# Side-chain replacements in a minibinder against acyl-CoA thioesterase-1

The binder covers a largely aromatic surface on acyl-CoA thioesterase-1 from Methylobacteriaceae. Loops of the target present two tryptophans and a phenylalanine, and a helical segment adds two more phenylalanines. The binder has 68 residues and meets this surface mainly through its first two helices. All structures and binding effects described here are computed rather than measured.

Target sequence: MNRVGTILRACLSALALTGATVPAARAAALTVVAVGASNTSGWGVGEAAAYPARLEALLRERGLDLRVINAGRPFDTTSGMLGRLDAVVPEGTRLVVLQPGANDLRFFGTRERRTANIAAMVARLTERGIASIVYDPVFPRESYQWDGIHITREGHARIAEELVPQVVAALKPSTEAAKQRKAPPR

Starting binder: MSEAELRRAFRRVFKFWVRLMRRALKKGKIDIEEARRSLEEFARHAGDYVPLDSAYIDAILERLVRSL

The predicted pose of the binder on its target:
């Protein structure tokens, strides 16, 4: 049985559960925000083919009532991401996926500033009670488009697949997260 | 980073990226229509720093074709 058949079977199980409940129709969708640069925005492949949209589709197939907002901005740096973080991450957001990219390393910054800015973004999201995933892998060469900078459609699909279990894990409440919901941080 | 420093950095990015585009055209990895679409995408996002109207894009593409 191919992977499509396996995914369809998981979706049917999740659909049966969600189809039996009314809360999905009335509850606000869980909000995930993907913050990054040109690859997050879908450069050369379009937003529908970029990993945030694919991730949303895969998670919905697993029965999760969520949306993934694409906050990719071409040419952005970690300084730019930090500066706009609060504006692009609404109140009530459950999770942020940070894809810092390489612009700091190539043309617009330093490795030291990049590291500090990533830590600052994670700290800010933690302060707001929002979970985060820093997604910063080294991609194999075949994942890149002709320019060696931007990710192919197939690479975006692989990113979305890789992120699914990380997002699922990050959305589960923990004992510490449950305690923090009753006593929000100052 | 100052406005002037940003404009210089964007011009360096653009020049580097156009060199990558020329190599890709030479190797047949993209055609001229793909190169045009890529330049138009760049213009949508960086036009404040690297002004790219259609006449300038045409001139870039003509120069790239002659250099193949």
């Amino acid at each position: 049985m191919n992977r499509v058949g396996t995914i369809l079977r998981a979706c049917l199980s999740a659909l049966a559960l969600t189809g039996a409940t009314v809360p999905a129709a009335r509850a606000a969708a869980l909000t995930v925000v993907a913050v990054g640069a040109s690859n997050t925005s879908g450069w050369g492949v379009g937003e529908a083919a970029a990993y945030p949209a694919r991730l949303e589709a895969l998670l919905r197939e697993r029965g999760l009532d969520l949306r993934v907002i694409n906050a990719g901005r071409p040419f952005d740096t970690t300084s730019g991401m930090l500066g706009r973080l609060d504006a692009v991450v609404p109140e009530g957001t459950r999770l942020v996926v940070l894809q810092p990219g390489a612009n700091d390393l190539r043309f617009f910054g330093t490795r030291e500033r990049r590291t500090a800015n990533i830590a600052a973004m994670v700290a800010r999201l933690t302060e707001r009670g929002i979970a985060s995933i820093v997604y910063d892998p080294v991609f194999p060469r075949e994942s890149y488009q002709w320019d060696g900078i931007h990710i192919t459609r197939e690479g975006h699909a692989r990113i979305a697949e890789e992120l699914v279990p990380q997002v699922v894990a990050a959305l589960k409440p923990s004992t510490e997260a449950a305690k923090q919901r009753k006593a929000p941080p100052r | 980073m100052s406005e002037a420093e940003l404009r210089r950095a964007f011009r360096r990015v653009f020049k580097f990226w156009v060199r990558l585009m020329r190599r890709a055209l030479k190797k047949g990895k993209i055609d001229i229509e793909e190169a045009r679409r890529s330049l138009e995408e760049f213009a949508r996002h960086a036009g404040d720093y690297v002004p790219l109207d259609s006449a300038y894009i045409d001139a870039i593409l003509e120069r790239l074709v002659r250099s193949l």

In the starting model, binder helix 1 runs from target Phe107 and Phe108 to target Trp146 and Asp147, while helix 2 lies against target Trp43, Pro74 and Phe75. Each step makes two replacements in the current lead, the best design so far, and is judged against it.

## Around target Trp146 and Phe75

Step 1 changes Trp17 to Tyr and Ile30 to Leu, and its predicted effect is to boost binding. On helix 1, Trp17 lies against target Trp43 and Trp146 and hydrogen-bonds to target Asp147. The smaller tyrosine touches the latter two, without the hydrogen bond in this model. Loop residue 30 stays against target Trp146. Either side chain may fit that indole better, and both are carried forward.

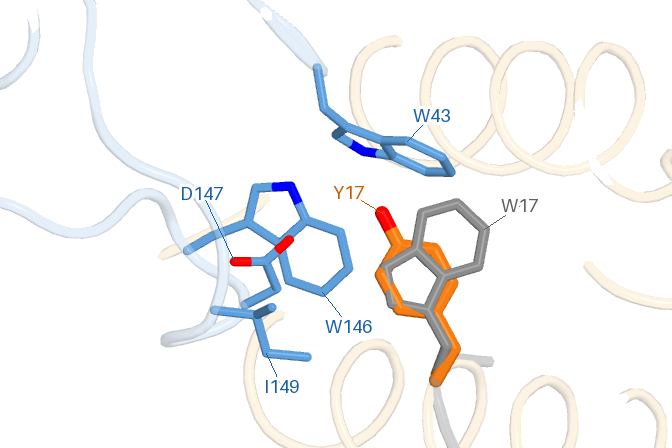
Trp17 to Tyr, with the old side chain in gray, the new one in orange, and target Trp43, Trp146, Asp147 and Ile149 in blue. Here and below, any dashes link polar atoms that lie close in one sampled model; the text counts only contacts that most of the models share.

Step 2, Phe16 to Leu with Phe42 to Lys, greatly weakens predicted affinity. In the current lead, Phe16 rests on target Phe107, and Phe42 of helix 2 spans target Trp43 and Phe75. The variant cannot be placed reliably, so its contacts are unknown. Putting a charged amine between two aromatic rings is a plausible cost.

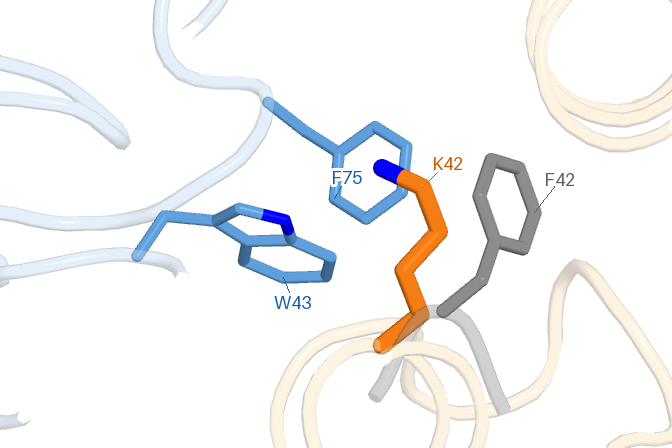
Phe42 to Lys, beside target Trp43 and Phe75.

In step 3, Phe10 to Leu and Leu30 to Asp sharply reduce modelled binding. Phe10 of helix 1 ordinarily touches target Phe75 and Phe108, while Leu30 covers target Trp146. No dependable bound structure emerges. A carboxylate is probably a poor substitute for leucine against the indole, although the loss of the ring at position 10 may contribute.

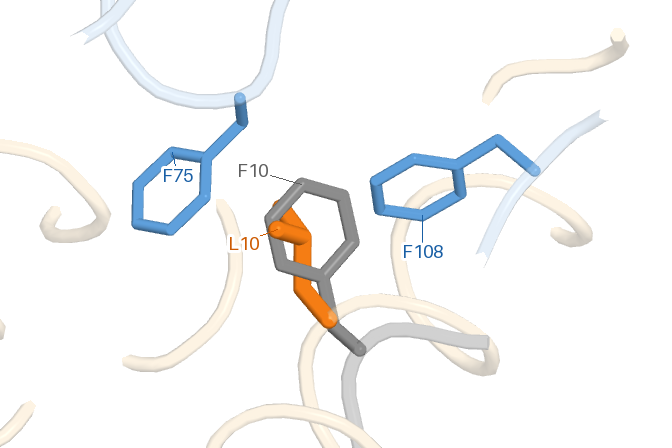
Phe10 to Leu, with target Phe75 and Phe108.

Step 4 pairs Phe16 to Tyr with Phe42 to Met, and the prediction is, in a word, worse. Tyr16 still meets target Phe107, Met42 still reaches target Trp43 and Phe75, and binder Tyr17 gains a hydrogen bond to target Asp147. These contacts do not explain the decline, though flexible methionine may fill the space less well than a flat ring.

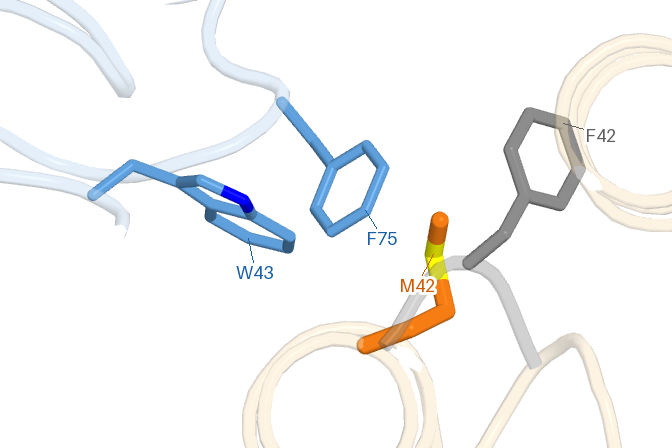
Phe42 to Met, with target Trp43 and Phe75.

Step 5 introduces Ala24 to Arg and Leu30 to Phe, and the computed verdict is strongly destabilizing for binding. Both positions keep touching target Trp146, and Arg24 of helix 1 adds a hydrogen bond to its backbone. Other contacts appear along that helix, while binder His45 loses target Phe75. Two larger side chains at one tryptophan may shift the binder, at a cost the added contacts do not repay.

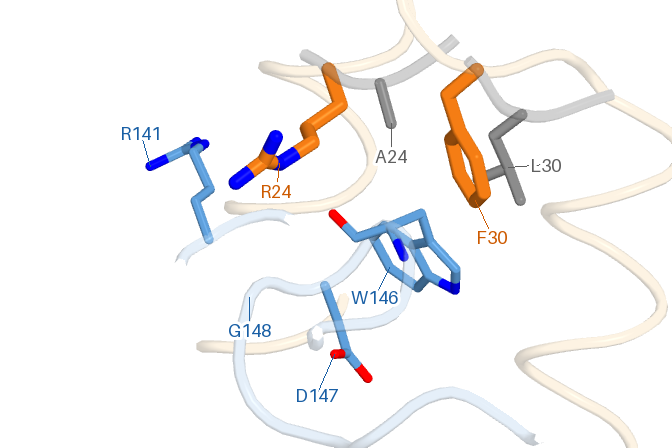
Ala24 to Arg and Leu30 to Phe, near target Arg141, Trp146, Asp147 and Gly148.

## Target Phe107 and the Trp43 loop

Step 6 changes Val13 to Asn and Phe16 to Glu, and the net effect is stronger predicted binding. Both helix 1 positions keep their partners, target Phe107 and Phe108 for Asn13 and target Phe107 for Glu16. Binder Ala9 and Arg12 now also reach target Phe107, and Met1 touches target Phe108. Polar residues may suit this patch because it is partly exposed and adjoins target Arg106. Both replacements enter the current lead.

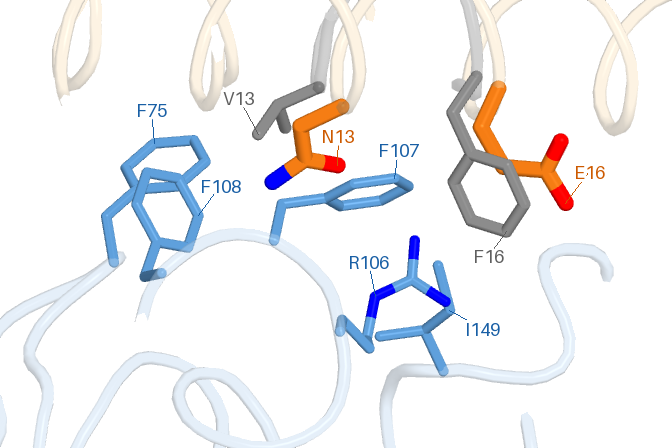
Val13 to Asn and Phe16 to Glu, with target Phe75, Arg106, Phe107, Phe108 and Ile149.

Step 7, Asn13 to Ile with Ser38 to Ala, leaves predicted affinity about as it is. Ile13 contacts target Arg106 and Phe107, giving up target Phe108, and several binder neighbours shift similarly toward target Phe107. Position 38 on helix 2 only grazes the target before and after. Gains and losses seem to balance, and the pair is not retained.

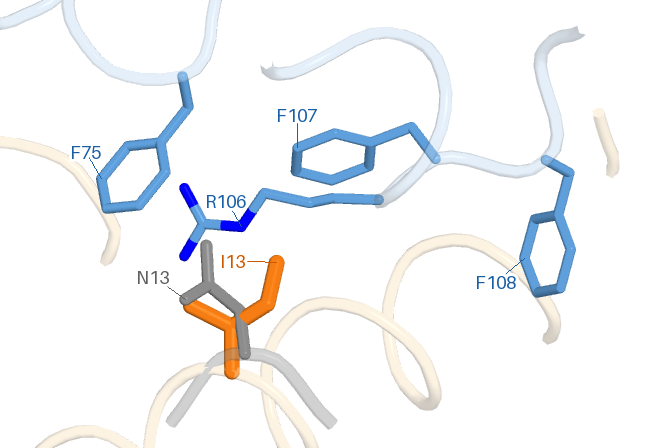
Asn13 to Ile, with target Phe75, Arg106, Phe107 and Phe108.

In step 8, Arg12 to Leu and Glu41 to Tyr markedly reduce computed binding. Position 12 on helix 1 trades target Phe107 for target Phe108. On helix 2, Tyr41 remains against target Trp43 but lacks the hydrogen bond from glutamate to the backbone of target Gly44. That bond may help position the helix, although its loss cannot be separated from the removal of the arginine.

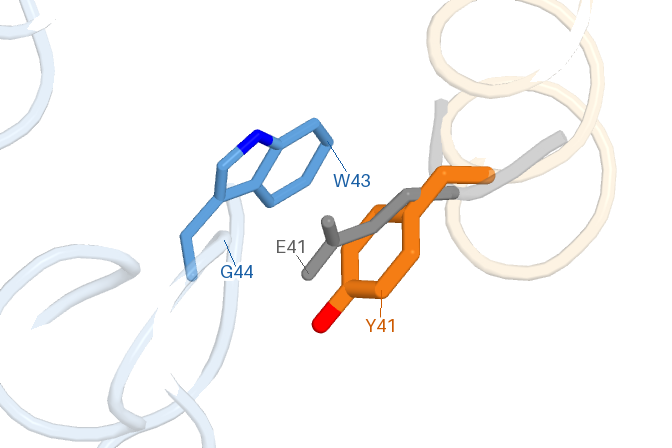
Glu41 to Tyr, beside target Trp43 and Gly44.

## The Phe75 and Trp146 loops of the target

Step 9 combines Phe10 to Gln with Ala46 to Met, and the prediction is, in short, much worse. Gln10 only brushes target Phe75 and no longer reaches target Phe108. Met46 of helix 2 keeps contact with target Phe75, but binder His45 loses it, and Ala9 and Arg12 leave target Phe107. Less hydrophobic surface at one position and more bulk at the other probably disturb the fit around target Phe75.

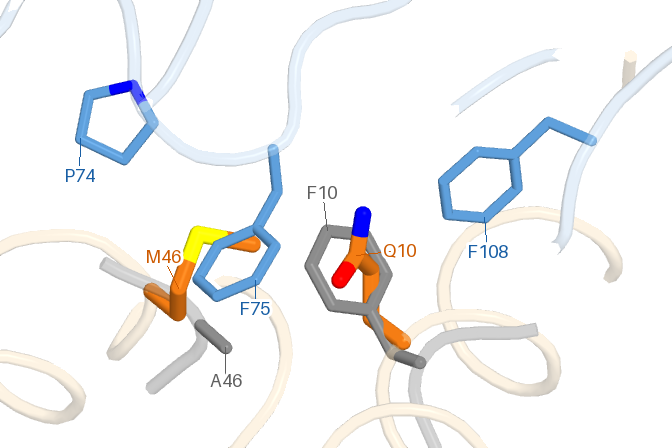
Phe10 to Gln and Ala46 to Met, with target Pro74, Phe75 and Phe108.

For step 10, Arg12 to Gly with Leu30 to Phe, the modelled verdict is a strongly destabilized complex. Glycine gives up the contact with target Phe107 and tends to weaken helices. Phe30 touches target Trp146, as leucine does. Its presence in step 5 as well suggests that the ring fits poorly, but neither step tests it alone.

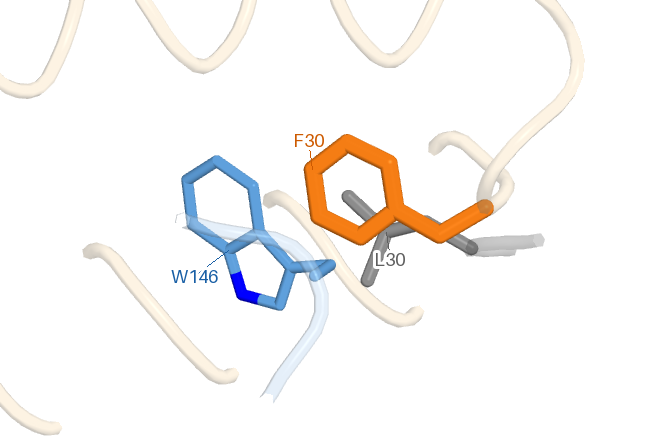
Leu30 to Phe, beside target Trp146.

Step 11 changes His45 to Trp and Ala46 to Gln, and its effect is a large drop in predicted binding. Trp45 keeps target Pro74 and Phe75 but exchanges target Trp43 for target Arg73. Gln46 stays on target Phe75, while binder Ala9 loses target Phe107. Enlarging two adjacent residues may keep helix 2 from lying closely across both target loops.

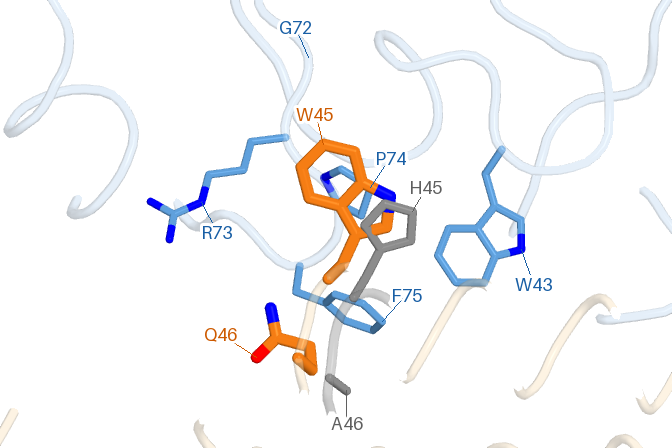
His45 to Trp and Ala46 to Gln, with target Trp43, Gly72, Arg73, Pro74 and Phe75.

Step 12, Phe10 to Ser with Phe42 to Leu, severely weakens expected affinity. The two original rings approach target Phe75 from different helices, and without them the model finds no trustworthy arrangement of the complex. Serine is small and polar, and leucine offers less surface than phenylalanine, so the hydrophobic cluster is probably left underfilled.

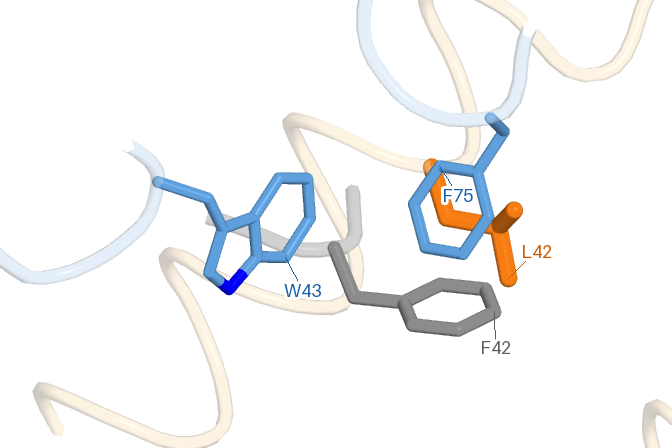
Phe42 to Leu, with target Trp43 and Phe75.

In step 13, Arg12 to Met and Ala46 to Leu greatly reduce predicted binding. Met12 makes no lasting contact with the target, and binder Phe10 and Glu16 lose target Phe108 and Phe107, respectively. Leu46 touches target Phe75 while binder His45 parts from it, as in step 9. The recurrence suggests that a large residue at position 46 crowds its neighbour away from the ring.

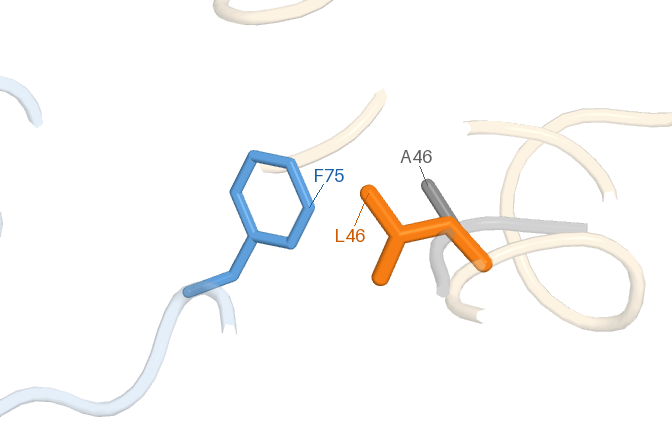
Ala46 to Leu, beside target Phe75.

## The contact face of binder helix 1

Step 14 pairs Ala9 to Tyr with His45 to Glu, and the prediction is best summed up as neutral. Tyr9 keeps target Phe107 and Phe108 and extends to target Phe75, hydrogen-bonding to its backbone. Glu45 retains the partners of histidine. Binder Asn13 gains a hydrogen bond to target Arg106, while Phe10 loses target Phe108. A gain at one position may be offset at the other, and the current lead is unchanged.

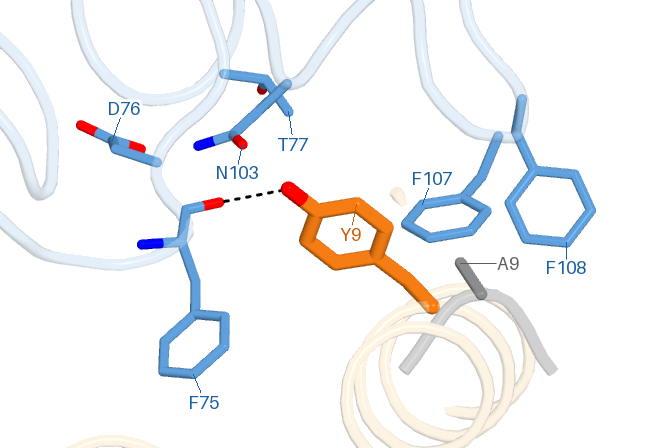
Ala9 to Tyr, among target Phe75, Asp76, Thr77, Asn103, Phe107 and Phe108.

Step 15 introduces Phe10 to Val and Tyr17 to Leu, with a computed verdict of destabilizing for binding. Val10 holds target Phe75 but not target Phe108. Leu17 keeps target Trp146 but loses target Asp147, along with the hydrogen bond that tyrosine makes to target Trp43 in the current lead. Both side chains shrink, so thinner packing is a likely cause.

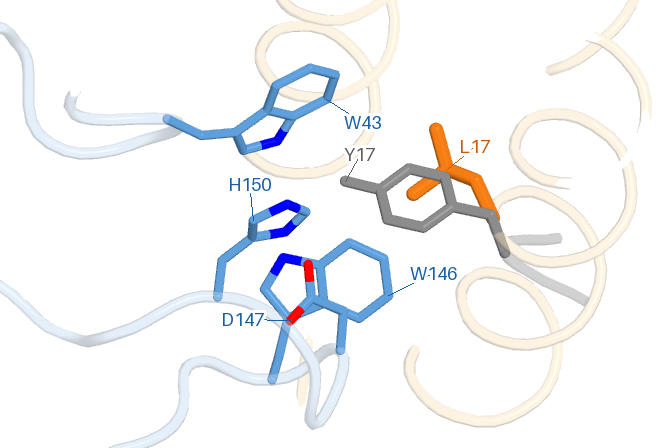
Tyr17 to Leu, with target Trp43, Trp146, Asp147 and His150.

Step 16 changes Ala9 to Tyr and Phe10 to Ile, and its predicted effect is to boost binding. Tyr9 again contacts target Phe75, Phe107 and Phe108 and forms the backbone hydrogen bond, while Ile10 touches only target Phe75. Binder Asn13 and Leu20 gain target Phe75 and Ile149, respectively, and Tyr17 loses its hydrogen bond to target Trp43. With tyrosine spanning the three rings, an aliphatic neighbour may fit well, though neither replacement is isolated. Both are kept.

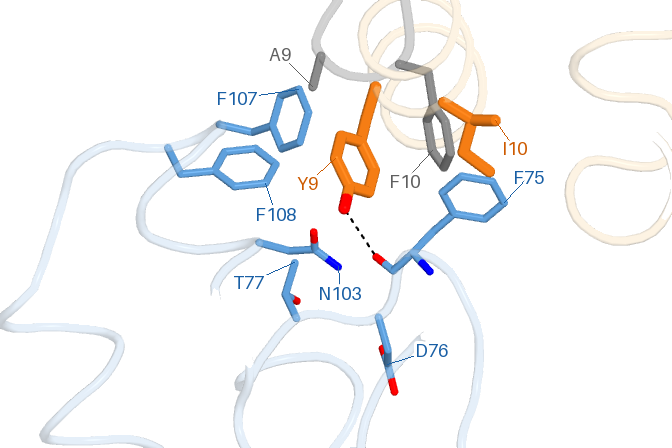
Ala9 to Tyr and Phe10 to Ile, among target Phe75, Asp76, Thr77, Asn103, Phe107 and Phe108.

## The whole interface

The design from step 16 is the best overall and is predicted to bind far better than the starting binder. It carries Ala9 to Tyr, Phe10 to Ile, Val13 to Asn, Phe16 to Glu, Trp17 to Tyr and Ile30 to Leu.

Final binder: MSEAELRRYIRRNFKEYVRLMRRALKKGKLDIEEARRSLEEFARHAGDYVPLDSAYIDAILERLVRSL

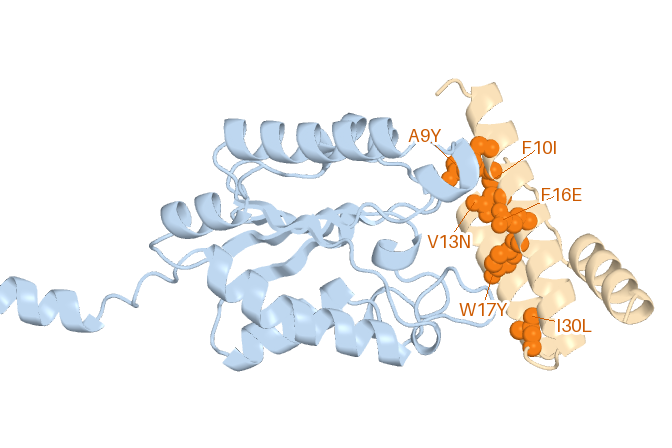
The final complex, with the target in pale blue, the binder in pale orange and the side chains that differ from the start as orange spheres.

Because the replacements come in pairs, preferences at single positions remain inferences. Around target Trp43 and Phe75, the predictions favor close hydrophobic packing, with phenylalanine at binder position 42, alanine at 46, and isoleucine at 10 beside a hydrogen-bonding tyrosine at 9. At target Trp146, they favor binder Tyr17 with the nonpolar Met21, Ala24 and Leu30.

Polar side chains complete the modelled interface. Binder Arg12 hydrogen-bonds to the backbone of target Phe107, Glu16 forms a salt bridge with target Arg106, and Glu41 hydrogen-bonds to the backbone of target Gly44. Binder position 13 appears to accept either asparagine or isoleucine.

The predictions disfavor binders that replace Phe42, Arg12 or Glu41, put a polar residue at 10 or a charge at 30, or add bulk at 24, 30 or 46. They favor side chains sized to fit the target's aromatic rings over larger ones that merely add contacts.